# Side-chain substitutions in a minibinder against an XdhC/CoxF maturation factor

The target is a Paracoccaceae xanthine and CO dehydrogenase maturation factor of the XdhC/CoxF family, possibly a single domain of it: MVVFGEGPEADGFAMLAAAAGYPVARPDRARPEEIDPRSAVVLFFHDHERELDILTAALDSDAFWIGAQGSRTAHARRCEGLQDRGVAKPAIDRVRGPIGLIPGTRDPRVLSISVLAEIIEAAR

The starting binder has 85 residues: SEEENRRRVEEAAARLEEYKRRVERLKGKISEEDYEQLLELHKLGIRLLAKIAEKGSGEAADRLVILVIFLLQIIDRALERLEAQ

In silico complex, binder last:
């Protein structure tokens, strides 16, 4: 797992993924050469420009799952921002959002369970 | 171990059935928001068990069992709190 962001959502997800037996990295930037096809990339913050920088770099990797926390509206804005940066639609479509099996939850622990379960399912 | 995971899955299924009955007894006695949240947590639990059954055994199944265990702790605490008010 490659986890980006600060705060209870990012911390809780990283702790849960580690407890479930996943290797977890929390880098300061996306390095596509260090992200392999067995990696999932998850973003948990709302700094729009930093989020787009991370997503643009992560989309140069072969990660099997790339997703970012946010509402349907935030996801639409995120996709528009990637398009404005010249990212091709097939690459933009790799970004999942809203993330999680029940994405509207207010409890970070439930969100973490819901998101990790989605990733485990996709890893098939 | 596969035997340990099987035992945990059977226990989790029994606990989710009990939680469903407890949630139904709270209908009309707690806020609609709390009731709906309990239903969503129960649905997530059922969905996780179904995914474990689909995976059978292996690392994915083992990891989903861990998630179910954490979810059951959250549900149990929520039910105890709401039943006490």
């Amino acid at each position: 797992m490659v986890v980006f962001g600060e705060g209870p959502e990012a911390d809780g997800f990283a702790m849960l993924a580690a407890a479930a037996g996943y290797p977890v990295a929390r880098p300061d930037r996306a390095r596509p050469e260090e992200i392999d096809p067995r990696s999932a990339v998850v973003l948990f913050f709302h700094d729009h420009e930093r989020e787009l920088d991370i997503l643009t770099a992560a989309l140069d990797s072969d990660a099997f799952w790339i997703g970012a926390q946010g509402s349907r509206t935030a996801h639409a804005r995120r996709c528009e921002g990637l398009q404005d940066r010249g990212v091709a639609k097939p690459a933009i479509d790799r970004v999942r959002g809203p993330i999680g099996l029940i994405p509207g939850t207010r409890d970070p622990r439930v969100l973490s369970i819901s998101v990790l379960a989605e990733i485990i399912e996709a890893a098939r | 171990s596969e035997e340990e995971n099987r035992r945990r899955v059977e226990e989790a299924a029994a606990r989710l059935e009990e939680y469903k009955r407890r949630v139904e007894r709270l209908k009309g006695k707690i806020s609609e928001e709390d009731y709906e949240q309990l239903l969503e947590l129960h649905k997530l639990g059922i969905r996780l068990l179904a995914k474990i059954a689909e995976k059978g055994s292996g690392e994915a199944a083992d990891r989903l069992v861990i998630l179910v265990i954490f979810l059951l702790q959250i549900i149990d605490r929520a039910l105890e709190r709401l039943e006490a008010q």

The binder's second and third helices lie against a largely nonpolar surface. It comprises the target's helical residues L16, A19, A20, V110, I113, L116, A117 and I120, along with loop residues Y22, L101 and I102. The target's charged R106, R109 and E121 border this patch.

All structures and binding effects described here are inferred by computation, and none has been observed experimentally. Each variant is built on the incumbent, the best design so far, and compared with it. Substitutions always refer to the binder.

## L44Y

L44Y presumably makes the binder inferior to the incumbent in binding the target. On helix 2, L44 rests against the target's L101 and I102. Tyrosine keeps both and also reaches I113 and S114, so lost contacts do not explain the result. Its rigid ring and polar hydroxyl may fit this nonpolar spot less comfortably. L44 stays.

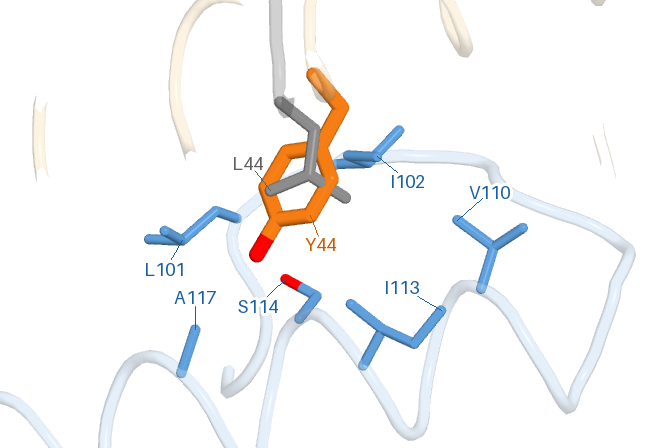
L44Y near target L101, I102, I113 and S114, with the old side chain gray, the new one orange and target residues blue. Dashes in these pictures mark polar contacts in a single prediction; the text counts only contacts that most of the models share.

## Q37E and L64F

Q37E with L64F is predicted to be favorable. Q37, on helix 2, only grazes the target's R106, whereas glutamate forms a salt bridge with it, despite the like charge of target D107 nearby. On helix 3, F64 keeps leucine's packing against target A117 and I120 and extends to E121. Either substitution could be responsible, and both enter the incumbent.

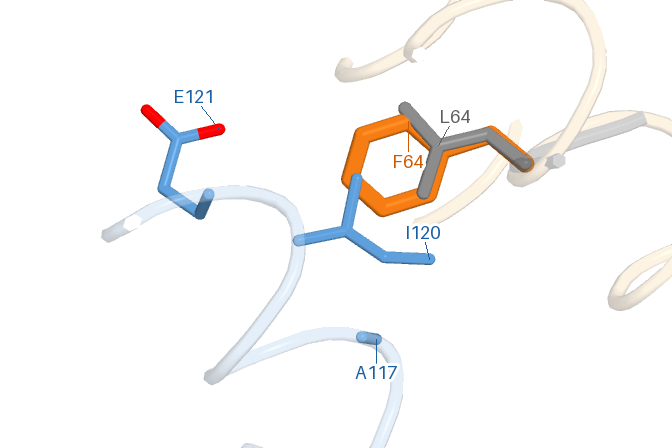
L64F beside target A117, I120 and E121.

## E40A and L41Y

The computed effect of E40A with L41Y is favorable for binding. Position 40 skims the target's loop both before and after. Y41 retains leucine's contact with target V110 and adds T105, while the binder's E37 gains packing against T105 and R106. A snugger fit along this loop may outweigh a few contacts lost on helix 3. Both substitutions are carried forward.

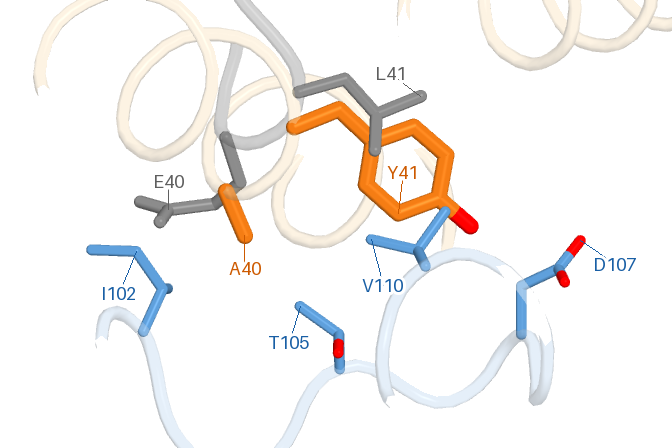
L41Y and E40A with target I102, T105, D107 and V110.

## E33Q, E37K and L48E

The expected consequence of E33Q, E37K and L48E is greatly weakened binding. The variant cannot be placed reliably on the target, so its contacts are unknown. In the incumbent, E33 and E37 both pair with target R106; the substitutions remove both negative charges and add a positive one. L48E also puts a charge near the target's nonpolar L101, I113 and A117. Any of these could hurt, and none is kept.

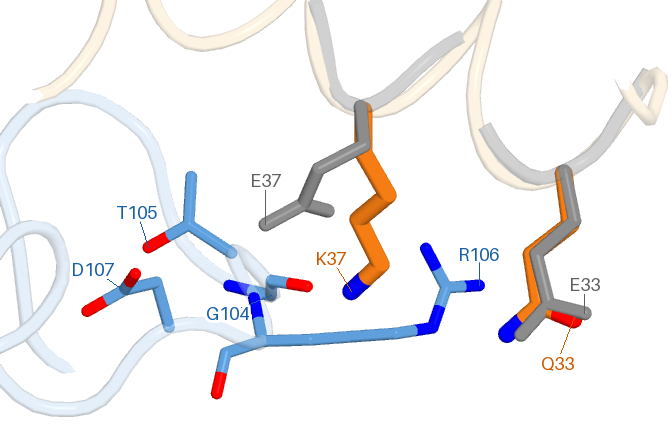
E37K and E33Q, laid onto the incumbent's pose, near target T105, R106 and D107.

## K51R and L67V

K51R with L67V presumably leaves the binder inferior to the incumbent. Arginine preserves lysine's salt bridge to target E121. The larger change in contacts is on helix 3, where L67 spans target L16, I113, L116 and A117, and the shorter valine loses L16 and A117. Underfilling this patch is a plausible cause, though the pair cannot be separated. Both are dropped.

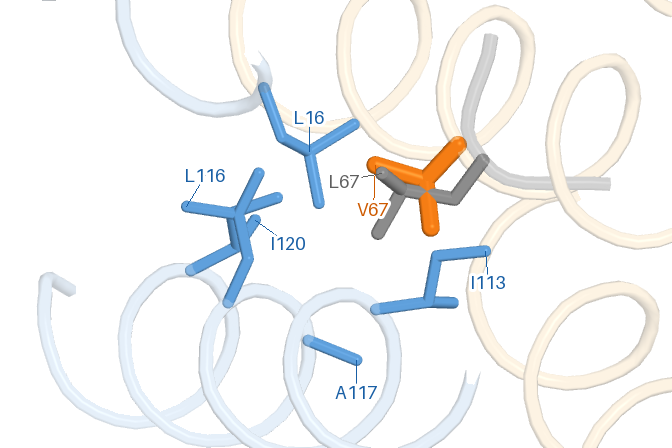
L67V among target L16, I113, L116 and A117.

## K51L

K51L is modelled as favorable for engaging the target. Leucine gives up the salt bridge with target E121 but still packs against that residue. An exposed ion pair often contributes little because water competes for both charges, and leucine offers nonpolar surface and good helix propensity. That may account for the gain, which the contacts alone do not explain. L51 joins the incumbent.

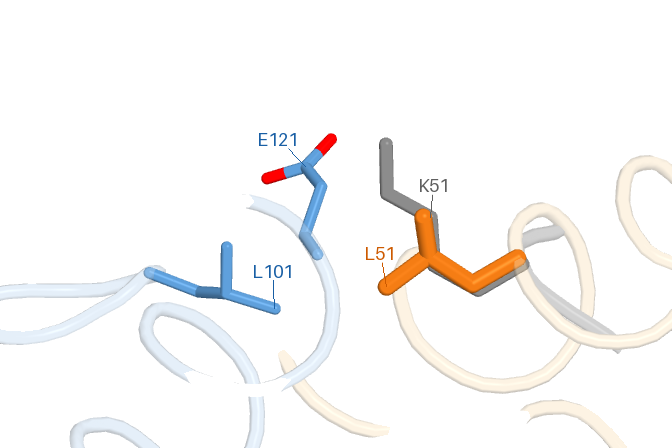
K51L beside target L101 and E121.

## R63Y

The predicted effect of R63Y is unfavorable for binding. R63, on helix 3, hydrogen-bonds to the backbone of target A20 and lies against Y22. Tyrosine packs against A20, Y22 and I120 but loses the hydrogen bond. The added packing apparently cannot replace arginine's polar contact at the end of a target helix, where backbone carbonyls are free to accept a donor. R63 remains.

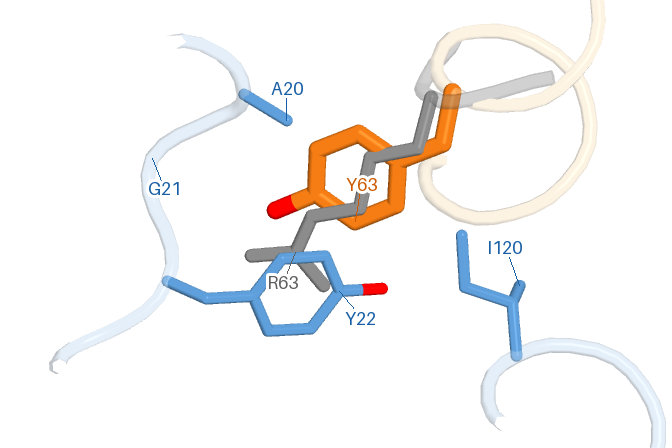
R63Y near target A20, G21, Y22 and I120.

## E33D and R63W

E33D with R63W is expected to weaken binding. D33 keeps a backbone hydrogen bond to target R106 but no longer packs against it. W63 moves onto target A19 and A20, giving up both the Y22 contact and the hydrogen bond to A20. This echoes R63Y, although the shortened side chain at 33 may contribute. The incumbent stands.

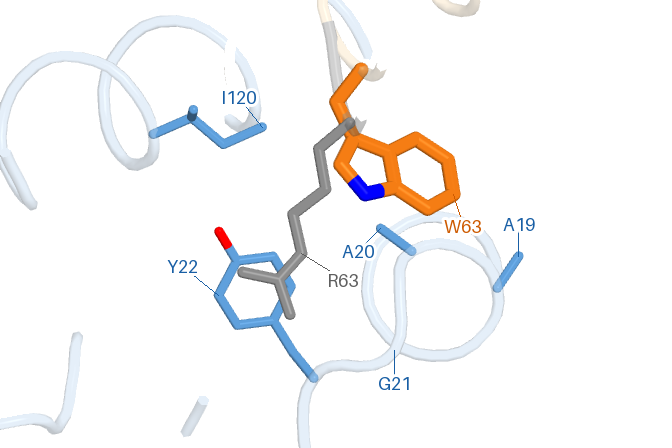
R63W near target A19, A20 and Y22.

## E33W and F64W

E33W with F64W presumably makes the binder far inferior to the incumbent. W33 retains the packing and backbone hydrogen bond with target R106, but has no charge to complement it. W64 touches only target I120, where phenylalanine also meets A117 and E121. The bulkier ring may be unable to settle against the target helix. Neither tryptophan is adopted.

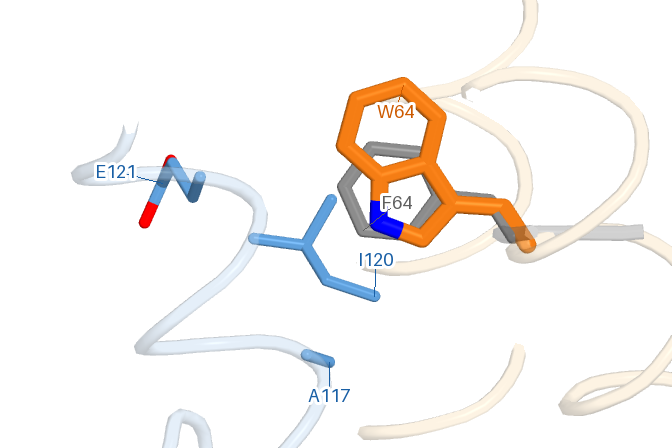
F64W beside target A117, I120 and E121.

## L48R and A60Y

L48R with A60Y is predicted to be strongly unfavorable, and no dependable model of the complex emerges. In the incumbent, L48 lies at the fringe of target I113 and A117, and A60 just brushes I120. Arginine may bury a charge, as glutamate at 48 may have done, while tyrosine may simply lack room. Both are discarded.

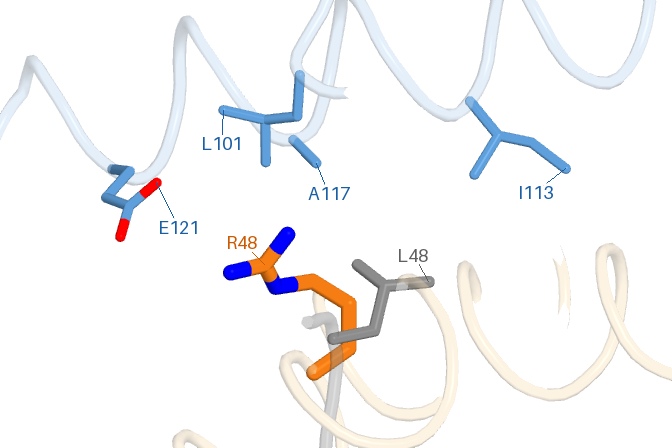
L48R near target L101, I113, A117 and E121.

## R47P

The computed effect of R47P is highly unfavorable for binding. R47 packs against target L101, which proline hardly reaches, and the binder's K43 also loses its contact with target I102. Proline lacks the amide hydrogen needed for helical hydrogen bonding, so it probably distorts helix 2 where it meets the target loop. R47 is retained.

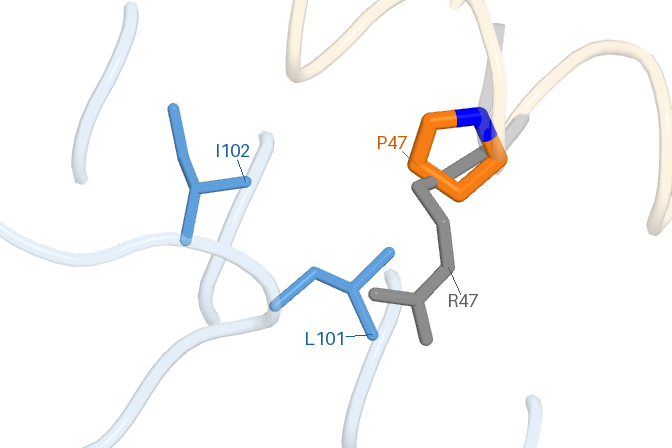
R47P beside target L101 and I102.

## R63K and L67E

The modelled consequence of R63K and L67E is weakened binding. Lysine keeps the hydrogen bond to target A20 and the contact with Y22, and adds I120. E67 makes a backbone hydrogen bond with target A117, but loses L16 and brings a carboxylate against I113 and L116. Burying that charge seems the likelier cost, though lysine is not tested alone. Neither is kept.

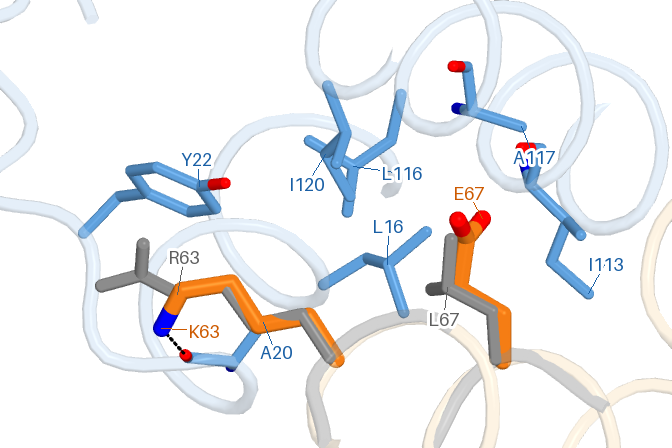
L67E and R63K with target L16, A20, Y22, I113, L116 and A117.

## E37G

E37G presumably makes the binder inferior to the incumbent. E37 packs against target T105 and R106, hydrogen-bonds to the backbone of R106 and D107, and forms a salt bridge with R106. Glycine leaves only a glancing contact with R106 and may also loosen the helix. The result suggests that this acidic side chain does useful work, and E37 stays.

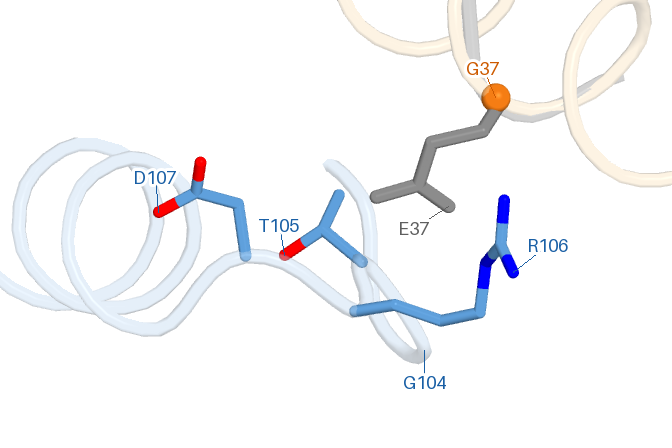
E37G near target T105, R106 and D107.

## Y41K and F64L

Y41K with F64L has essentially no predicted effect. K41 still touches target V110 but loses T105, while L64 keeps A117 and I120 and loses E121. Elsewhere, the binder's K55 gains a hydrogen bond to the backbone of target I120. Either both aromatic rings are dispensable or opposing effects cancel. The incumbent is unchanged.

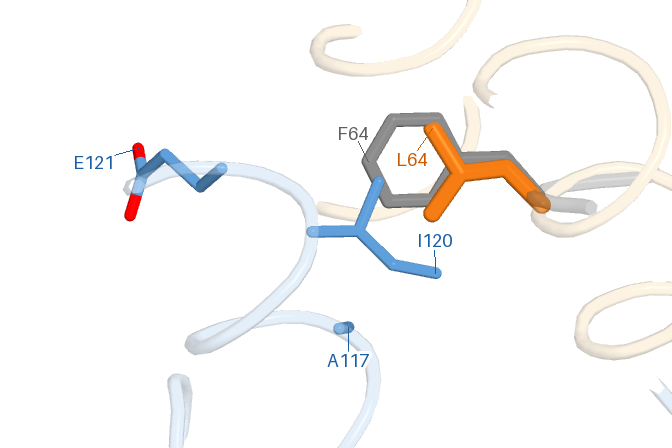
F64L beside target A117, I120 and E121.

## E37D, F64L and I66F

Together, E37D, F64L and I66F are computed to be favorable for binding. D37 sheds glutamate's packing and hydrogen bonds but keeps the salt bridge to target R106. L64 again covers A117 and I120, and the binder's K55 now hydrogen-bonds to the backbone of target I120 and A123. Where I66 has no consistent contact, phenylalanine lies across target A19 and A20, whose small side chains leave room for a ring. That new packing may explain the gain, but it is not isolated. All three are carried forward.

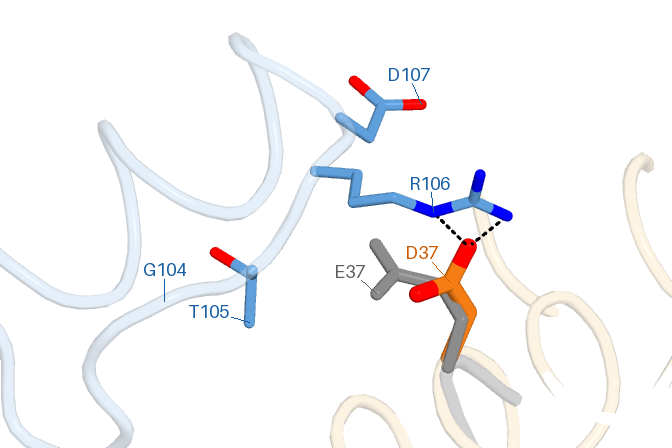
E37D near target T105, R106 and D107.

## R77E

R77E is expected to leave binding about the same. R77, on helix 3, makes no lasting contact in the incumbent, whereas glutamate forms a salt bridge with target R109. This peripheral pair probably gains little over interacting with water. The substitution is not adopted.

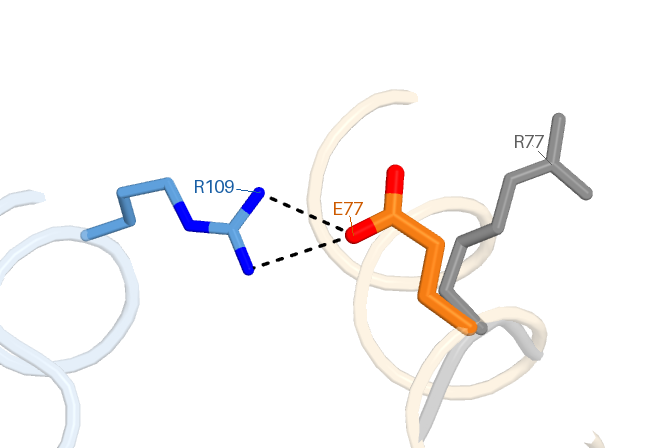
R77E beside target R109.

## The final design

The best design overall is the variant made with E37D, F64L and I66F: SEEENRRRVEEAAARLEEYKRRVERLKGKISEEDYEDLLAYHKLGIRLLALIAEKGSGEAADRLVFLVIFLLQIIDRALERLEAQ

Relative to the start it carries Q37D, E40A, L41Y, K51L and I66F, with position 64 back at leucine. It is predicted to bind far better than the starting binder, and its interface is modelled with confidence.

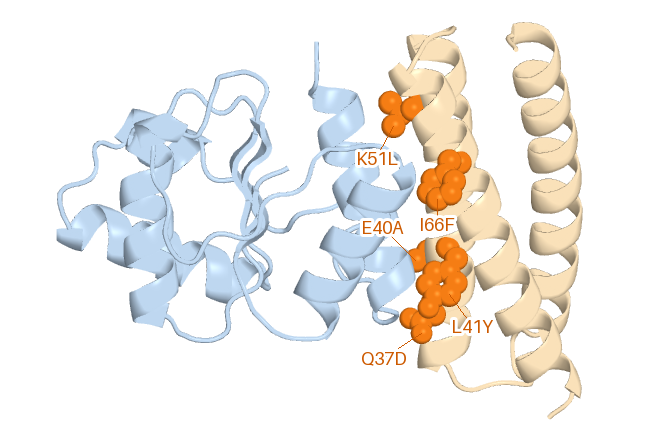
The final complex, with the target pale blue, the binder pale orange and side chains that differ from the start as orange spheres.

## What this target wants from a binder

The predictions favor a nonpolar center of moderately sized side chains. The binder's L44 covers target L101, I102, I113 and S114; L64 covers A117 and I120; and L67 covers L16, L116 and A117. Binder F70, L71 and I74 continue this surface over target L16, I113, V110 and R109, though they are never varied. Leucine is preferred to lysine at 51. Rings are accommodated at the edges, with F66 over target A19 and A20 and Y41 against T105 and V110, but neither is shown to help alone.

At the rim, the models favor acidic residues facing target R106, supplied by the binder's E33, D34 and D37. They also favor arginine at 63, which hydrogen-bonds to the backbone of target A20 and G21. Salt bridges are not equally valuable: the one to target E121 is dispensable, and adding one to R109 brings no predicted gain.

The predictions argue against proline at 47, glycine at 37, and tyrosine at 44 or 63. With less certainty, because these changes come in combinations, they also disfavor charges at 48 or 67, valine at 67, lysine at 37, and oversized rings at 33, 60, 63 or 64.